# Substitutions in a nanobody against a Streptomyces Wbl-type protein

The target is a 4Fe-4S Wbl-type domain-containing protein from Streptomyces.

Target sequence: MTSEPPLDTLRLPSDALPLPSPEDVTDGQSRGASCVWCGHGPLSTDAVVDLGTRKNPLGGSWFPRACPHCVTARAHRALSAHASMCEQCVDEAARCETGSALQQLVRESRR

Starting nanobody, numbered sequentially along the chain: QVQLQESGGGLVQAGGSLRLSCAASGNTFDIFFMGWYRQAPGKEREFVAAIFWFGRTNYADSVKGRFTISRDNAKNTVYLQMNSLKPEDTAVYYCASNGREYWGQGTQVTVSS

Computed backbone of the complex, before any changes:
């Protein structure tokens, strides 16, 4: 196992979406009780997107979660922005790891 | 909203090096990509380099091997290390996010022969 993974390697599709710093969110957002982006909560168990366990730079872990609307909207925006900057997505879209991850995220969070 | 502020431009001799910085503030989680464009007098603005949120980079052919883009997650700052500078690199360098969505004010880079 290398001591550092490549910076451009995605572990989960949601890794393609930037998150607020854990220092800038409420305790409820850090625990996953409310949406990490819009702050709405408590999040419904039927309609929540788990953004995975993340390391806090100051130590420990945090557990961001989001409402599906925020995930869908941000994934669409990120996909559009990524396509404008990535030649691989223009020429060989099926082979672009970032584009594929964002498309998967949009499919999984649709409402 | 996102605000971008460039710094580090200046005058440098051909063959020299310069490091540009772009600090992002505001809703920085809206930034999926940051990058640099440049515009020489009488020319159209052209892409230089970009870095994705998770670190992947992309470069224009004219700067590959000489320029390196990087980021500091803790500071929401992106850097452009420019080595082996040529007079042809003379331009105003603009920081941009998400392609063309947000722009900085620009910083002048002048490379003398």
């Amino acid at each position: 196992m290398t001591s550092e993974p490549p910076l451009d390697t995605l572990r989960l599709p949601s890794d393609a979406l930037p998150l607020p710093s854990p220092e800038d969110v409420t305790d409820g957002q850090s625990r996953g009780a409310s949406c990490v982006w819009c702050g709405h909560g408590p999040l419904s168990t039927d309609a929540v997107v788990d953004l995975g366990t993340r390391k806090n730079p100051l130590g420990g872990s945090w557990f961001p979660r989001a409402c599906p609307h925020c995930v869908t909207a941000r994934a669409h925006r990120a996909l559009s922005a990524h396509a404008s900057m990535c030649e691989q997505c223009v020429d060989e879209a099926a082979r672009c790891e970032t584009g594929s991850a964002l498309q998967q995220l949009v499919r999984e969070s649709r409402r | 909203q996102v605000q971008l502020q460039e710094s580090g431009g200046g005058l440098v001799q051909a063959g020299g090096s310069l490091r540009l910085s772009c600090a992002a503030s505001g809703n920085t989680f809206d930034i999926f990509f940051m990058g640099w464009y440049r515009q020489a007098p009488g020319k159209e603005r052209e892409f230089v380099a970009a870095i994705f949120w998770f670190g992947r980079t992309n470069y224009a052919d004219s700067v590959k091997g000489r320029f390196t883009i990087s980021r500091d997650n803790a500071k929401n700052t992106v850097y452009l290390q420019m080595n082996s500078l040529k007079p042809e690199d003379t331009a105003v360098y603009y920081c941009a996010s998400n392609g063309r969505e947000y722009w900085g004010q620009g910083t002048q880079v002048t490379v003398s022969s």

All structures and binding effects here are computed, so they are plausible estimates rather than measurements.

## Round 1: F52M and G99D

Problem: The starting nanobody is the baseline. Its CDR2 residue Phe52 rests on target His82, while Gly99 in CDR3 grazes target Ser84 and Met85. What do F52M and G99D do?

Solution: Predicted binding is about the same, so the baseline stays. Met52 still meets His82 and Asp99 settles against Ser84, but binder Asn98 loses contact with target Ala81. Methionine may be an adequate nonpolar stand-in for the ring.

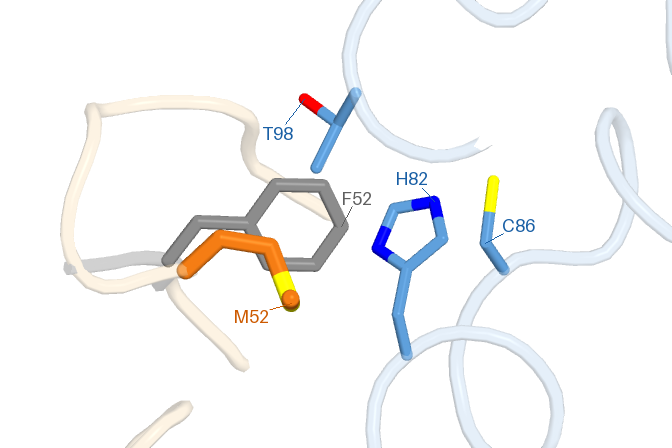
F52M near target His82, Cys86 and Thr98, with the old side chain gray, the new one orange and target residues blue. These views use one predicted model apiece and draw its polar contacts as dashes; the text goes by what most predictions agree on, which may be fewer bonds.

## Round 2: F33A and N98L

Problem: Binder Phe33 in CDR1 covers target Ala81, His82 and Met85, and Asn98 in CDR3 also touches Ala81. How do F33A and N98L fare?

Solution: The variant comes out behind in the prediction and has no reliable pose. One substitution removes a ring and the other a polar amide beside the same helical residue, but their effects cannot be separated.

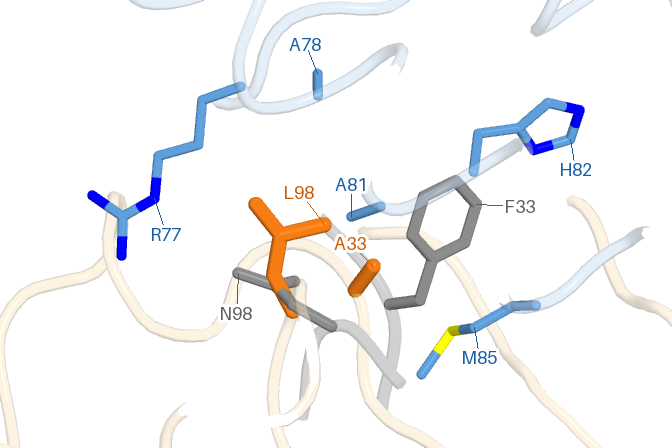
N98L and F33A near target Ala81, His82 and Met85.

## Round 3: D30Y and N98F

Problem: Binder Asp30 in CDR1 forms salt bridges with target Arg74 and Arg77, and binder Asn98 lies against Ala81. What follows from D30Y and N98F?

Solution: Predicted affinity is lower, and the nanobody's placement is uncertain. Tyrosine cannot supply the negative charge that complements the arginines, and phenylalanine may be too bulky at 98.

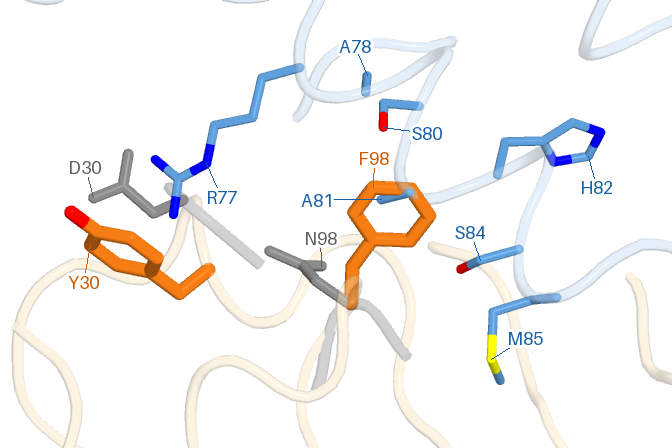
N98F and D30Y overlaid on the baseline pose, near target Arg77, Ala81 and Ser84.

## Round 4: F33H and W53V

Problem: Binder Phe33 contacts target Ala81, His82 and Met85, while Trp53 in CDR2 lies across target Ala16, Leu17 and Pro18. What is the effect of F33H and W53V?

Solution: This is a poorer predicted binder, with no dependable structure. Valine may be too small to replace the broad ring over Pro18, though the more polar histidine at 33 could also contribute.

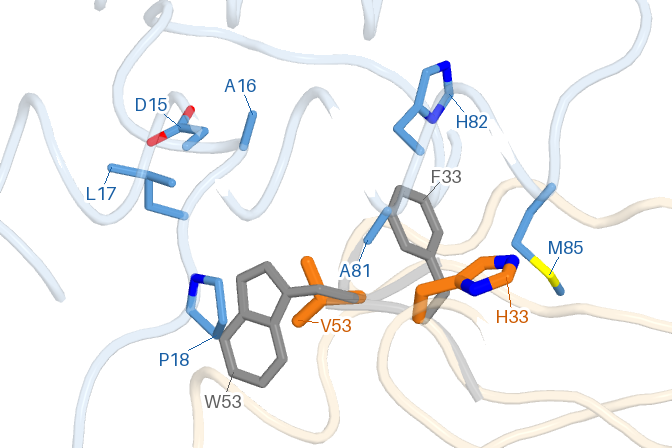
W53V and F33H overlaid on the baseline pose, near target Ala16, Pro18, His82 and Met85.

## Round 5: N98R and Y102N

Problem: In the binder's CDR3, Asn98 touches target Ala81 and Tyr102 brushes target Arg77. How does the design respond to N98R and Y102N?

Solution: The pair is predicted to diminish binding, and the new contacts cannot be trusted. A long, positive side chain may be unwelcome on a target helix that already carries Arg77.

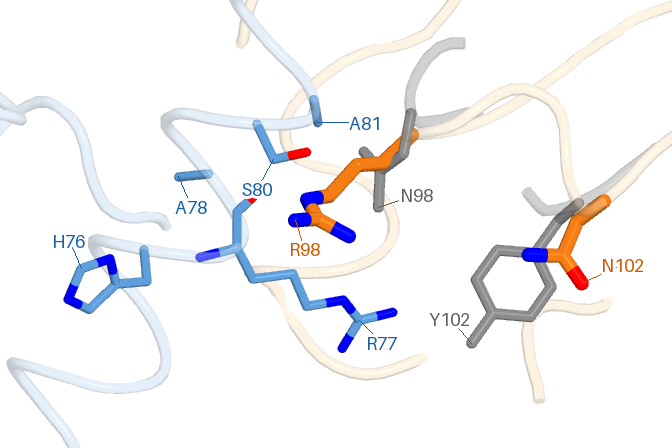
N98R and Y102N overlaid on the baseline pose, near target His76, Arg77 and Ala81.

## Round 6: F29D and D30S

Problem: Binder Phe29 in CDR1 nestles against target Pro20, Trp37 and Arg74, and its backbone hydrogen-bonds to Arg74. Neighboring Asp30 pairs with target Arg74 and Arg77. What happens with F29D and D30S?

Solution: Predicted binding is weaker, without a clear docking arrangement. Moving the acid back one position probably puts charge against a nonpolar patch while giving up well-placed salt bridges.

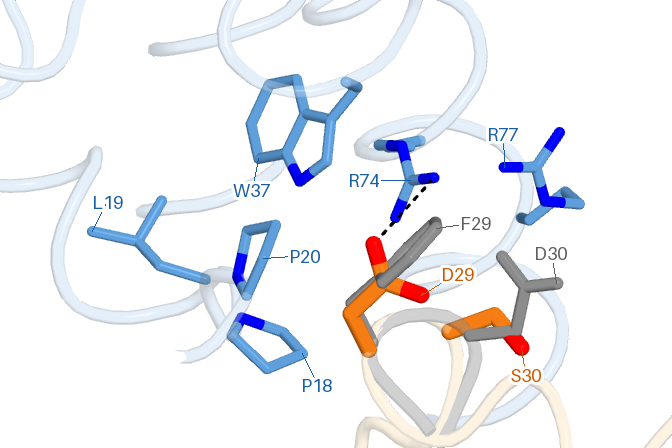
F29D and D30S near target Pro20, Trp37, Arg74 and Arg77.

## Round 7: F29N and F54L

Problem: Binder Phe29 sits on target Pro20, Trp37 and Arg74, and Phe54 in CDR2 reaches target Leu10, Ala16 and Thr98. Where do F29N and F54L leave the design?

Solution: It falls behind in the prediction, and its pose is unresolved. Leucine keeps position 54 hydrophobic, so the likelier cause is asparagine, which offers little surface to the proline and tryptophan rings.

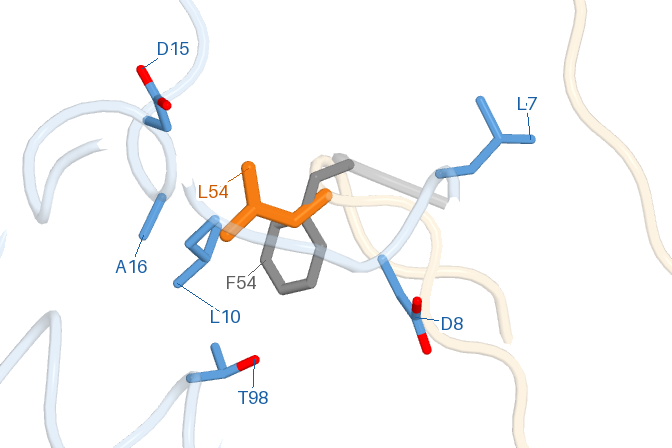
F54L overlaid on the baseline pose, near target Leu10, Ala16 and Thr98.

## Round 8: F54I and R56Y

Problem: In the binder's CDR2, Phe54 contacts target Leu10, Ala16 and Thr98, and Arg56 makes a salt bridge with target Asp8. What results from F54I and R56Y?

Solution: The variant has lower predicted affinity and no trustworthy pose. Isoleucine remains nonpolar, whereas tyrosine gives up the charge pairing with Asp8. That loss may matter in this baseline, but it is not tested alone.

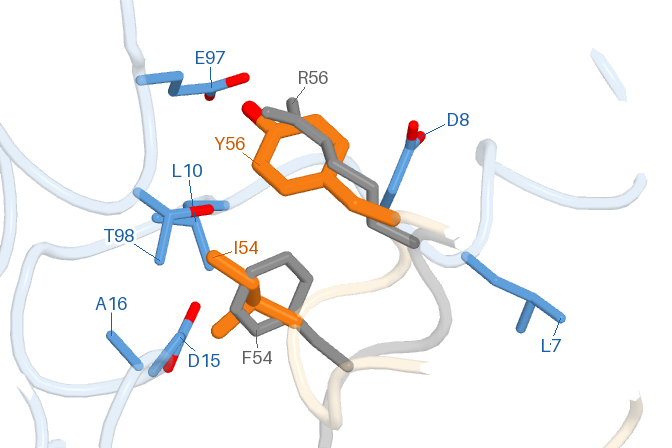
F54I and R56Y overlaid on the baseline pose, near target Asp8, Leu10, Ala16 and Thr98.

## Round 9: F29D and W53D

Problem: Binder Phe29 lies on target Pro20, Trp37 and Arg74, and binder Trp53 on target Ala16, Leu17 and Pro18. How do F29D and W53D compare with the baseline?

Solution: They make a poorer predicted binder that cannot be placed reliably. Burying carboxylates against these largely nonpolar surfaces probably costs their hydration and returns little packing.

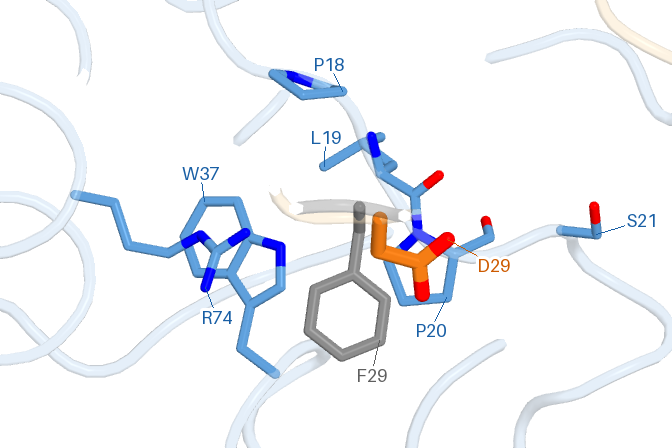
F29D overlaid on the baseline pose, near target Pro20, Trp37 and Arg74.

## Round 10: N58P and G99V

Problem: Binder Asn58 in CDR2 hydrogen-bonds to the backbone of target Met85, and binder Gly99 skims target Ser84 and Met85. What do N58P and G99V change?

Solution: Binding is predicted to weaken, and the geometry is in doubt. Proline lacks asparagine's hydrogen-bonding side chain and constrains the backbone, while branched valine may strain CDR3.

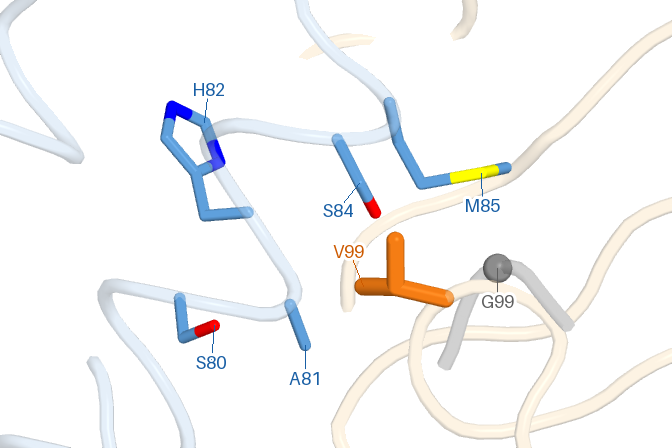
G99V overlaid on the baseline pose, near target Ala81, Ser84 and Met85.

## Round 11: F29Y and F33A

Problem: Binder Phe29 engages target Pro20, Trp37 and Arg74, and binder Phe33 covers target Ala81, His82 and Met85. What is the outcome of F29Y and F33A?

Solution: The variant comes out far ahead in the prediction and becomes the baseline. Tyr29 keeps the old contacts, including the backbone hydrogen bond to Arg74, while Ala33 only grazes Ala81 and Met85. Binder Ala50 and Phe52 now pack against Met85 and Phe32 against Arg74, although Phe54 leaves target Leu10.

Shrinking position 33 may let the target helix settle against neighboring binder residues. F33A also appears in round 2, however, so its effect may depend on its partner, and neither substitution earns the credit alone.

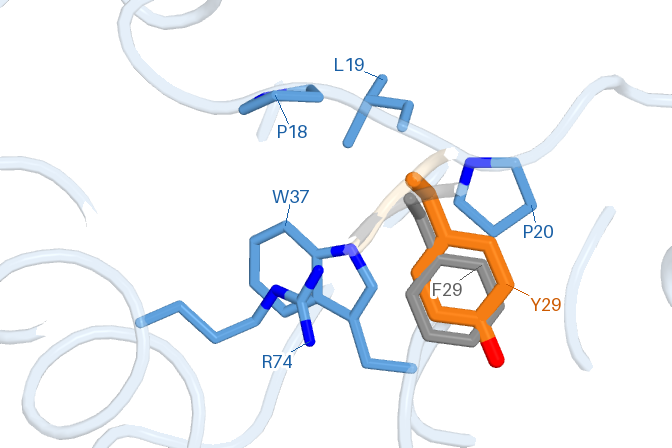
F29Y near target Pro18, Pro20, Trp37 and Arg74.

## Round 12: D30S and A96E

Problem: In the new baseline, binder Asp30 is salt-bridged to target Arg74 and Arg77, and Ala96 in CDR3 lightly touches target Met85. How do D30S and A96E perform?

Solution: Predicted affinity drops. Ser30 hardly reaches the arginines. Binder Glu96 and Ala33 press on Met85 and Phe54 regains target Leu10, but framework Tyr37 and Phe47 lose Met85, and Asn58 loses target Cys86. The missing salt bridges and a charge intruding beside the methionine are both plausible causes.

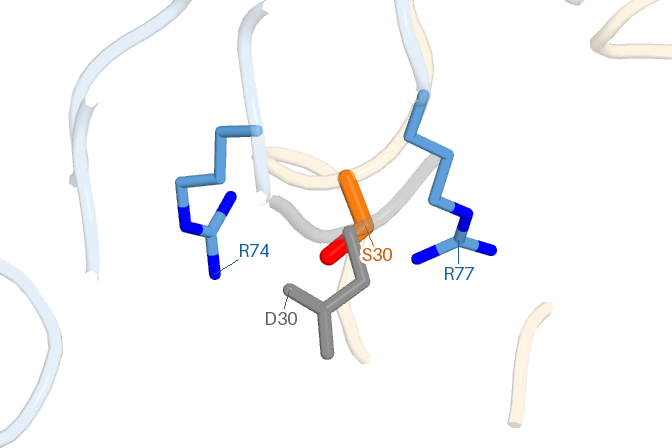
D30S near target Arg74 and Arg77.

## Round 13: W53F and F54I

Problem: Binder Trp53 now rests on target Ala16 and Pro18 and hydrogen-bonds to the Ala16 backbone. Binder Phe54 touches target Asp15, Ala16 and Thr98. What comes of W53F and F54I?

Solution: Together they are predicted to boost binding, and both join the baseline. Phe53 gives up the hydrogen bond but spans Ala16, Leu17 and Pro18, while Ile54 keeps Ala16 and Thr98. Binder Ala33 closes on target Ala81, and Tyr29 stops packing against Arg74. The smaller hydrophobic pair may fit more snugly. The setback with F54I in round 8 may therefore reflect R56Y or the different baseline.

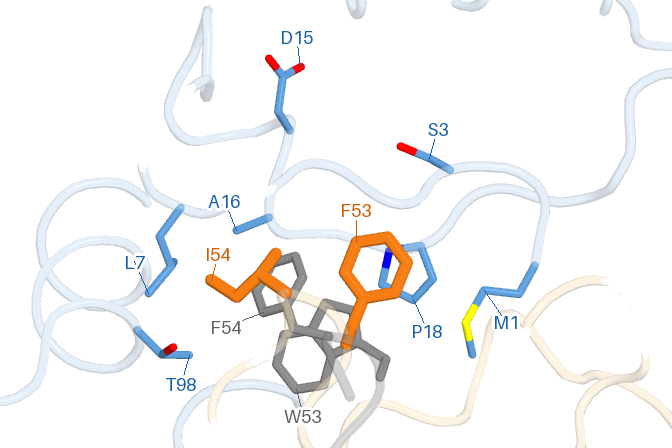
W53F and F54I near target Asp15, Ala16, Pro18 and Thr98.

## Round 14: D30E and I54A

Problem: Binder Asp30 pairs with target Arg74 and Arg77, and binder Ile54 sits against target Ala16 and Thr98. What do D30E and I54A bring?

Solution: The result is a poorer predicted binder. Glu30 preserves the salt bridges, but Ala54 merely brushes target Pro5 and Thr98, and binder Ala33 slips off Ala81. Lost hydrophobic bulk at 54 is the likelier explanation, though the longer acid could contribute.

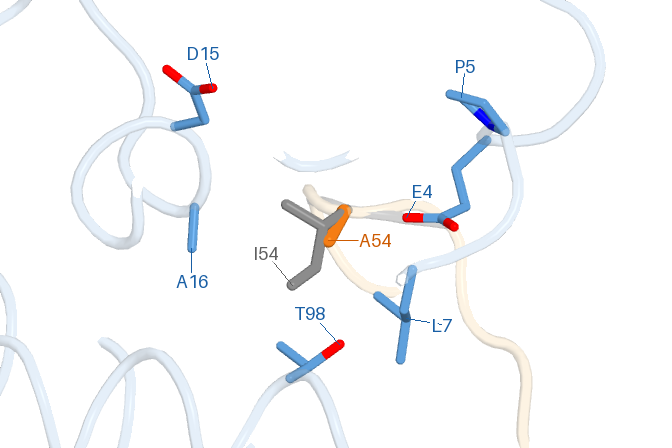
I54A near target Pro5, Ala16 and Thr98.

## Round 15: F53I and N98Y

Problem: Binder Phe53 covers target Ala16, Leu17 and Pro18, and binder Asn98 meets target Ala81. How does the prediction respond to F53I and N98Y?

Solution: Predicted binding is much weaker, and no credible pose emerges. Isoleucine lacks a flat face to lay against Pro18, and tyrosine may crowd Ala81. Either could be responsible.

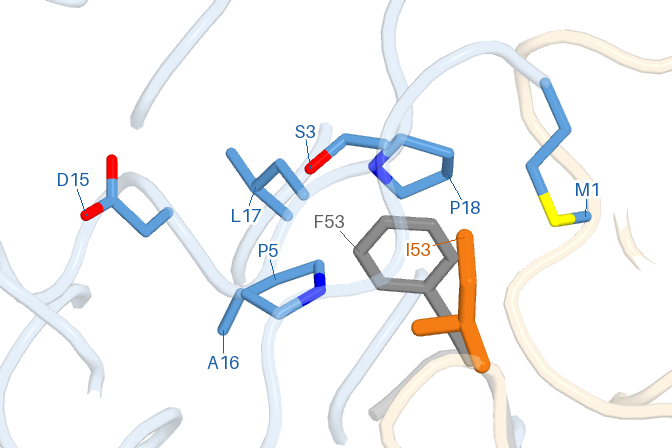
F53I overlaid on the baseline pose, near target Ala16, Leu17 and Pro18.

## Round 16: Y29D and F53D

Problem: Binder Tyr29 contacts target Pro18, Leu19, Pro20 and Trp37, with a backbone hydrogen bond to Arg74. Binder Phe53 lies along target Ala16 to Pro18. What is the effect of Y29D and F53D?

Solution: The variant comes out far behind in the prediction. Asp29 retains only the backbone hydrogen bond, and Asp53 touches only Pro18. Binder Ala33 loses target Ala81, and Ile54 loses Ala16 and Thr98. The rings apparently provide nonpolar packing that small charged groups cannot replace.

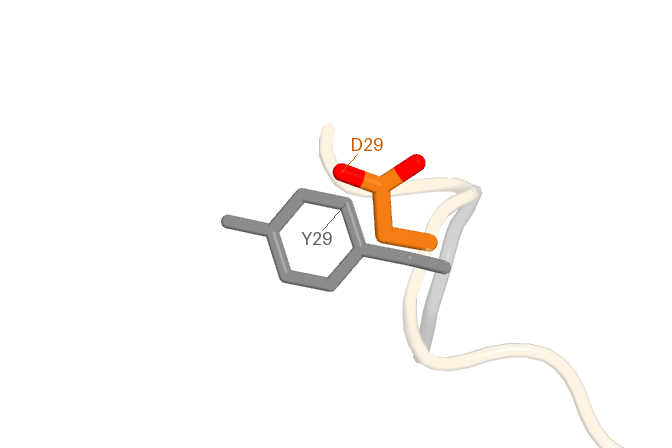
Y29D with the baseline binder overlaid on the variant's pose, where no target residue is near enough to be drawn.

## What the target wants from a binder

The best design is that of round 13, carrying F29Y, F33A, W53F and F54I. It is a far better predicted binder than the starting nanobody, although its modelled interface is only moderately certain.

Final sequence: QVQLQESGGGLVQAGGSLRLSCAASGNTYDIFAMGWYRQAPGKEREFVAAIFFIGRTNYADSVKGRFTISRDNAKNTVYLQMNSLKPEDTAVYYCASNGREYWGQGTQVTVSS

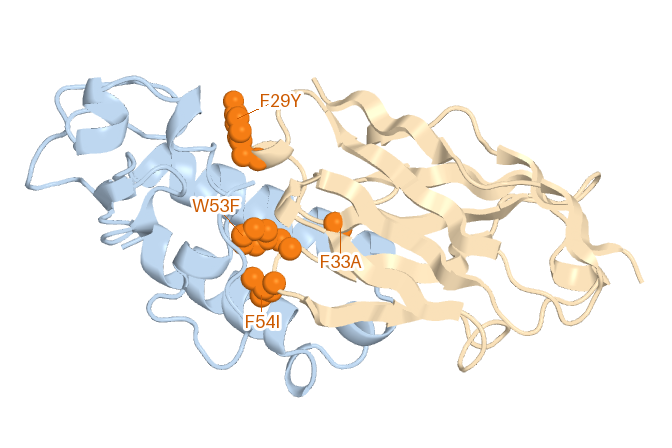
The final complex, with the target pale blue, the binder pale orange and the substituted side chains as orange spheres.

The predictions favor aromatic rings at binder positions 29 and 53, covering the target's nonpolar stretch from Ala16 to Pro20 and its Trp37. Binder Phe32 bridges from Pro18 to the helix bearing Arg74, Arg77 and Ala78. Position 54 suits a hydrophobic side chain such as isoleucine, large enough to reach target Ala16 and Thr98.

They also favor an acid at binder position 30, facing target Arg74 and Arg77, with binder Glu101 also pairing with Arg77. Alanine serves at 33 alongside Tyr29, with binder Tyr37, Phe47, Ala50 and Phe52 gathered around target Met85. Binder Asn58 and Gly99 add hydrogen bonds to target Met85 and Ser84, and Asn98 rests on Ala81.

Changes to avoid, as far as paired substitutions can show, are small polar or charged residues at 29, nonaromatic residues at 53, loss of the acid at 30, alanine at 54 and bulkier or more hydrophobic replacements for Asn98.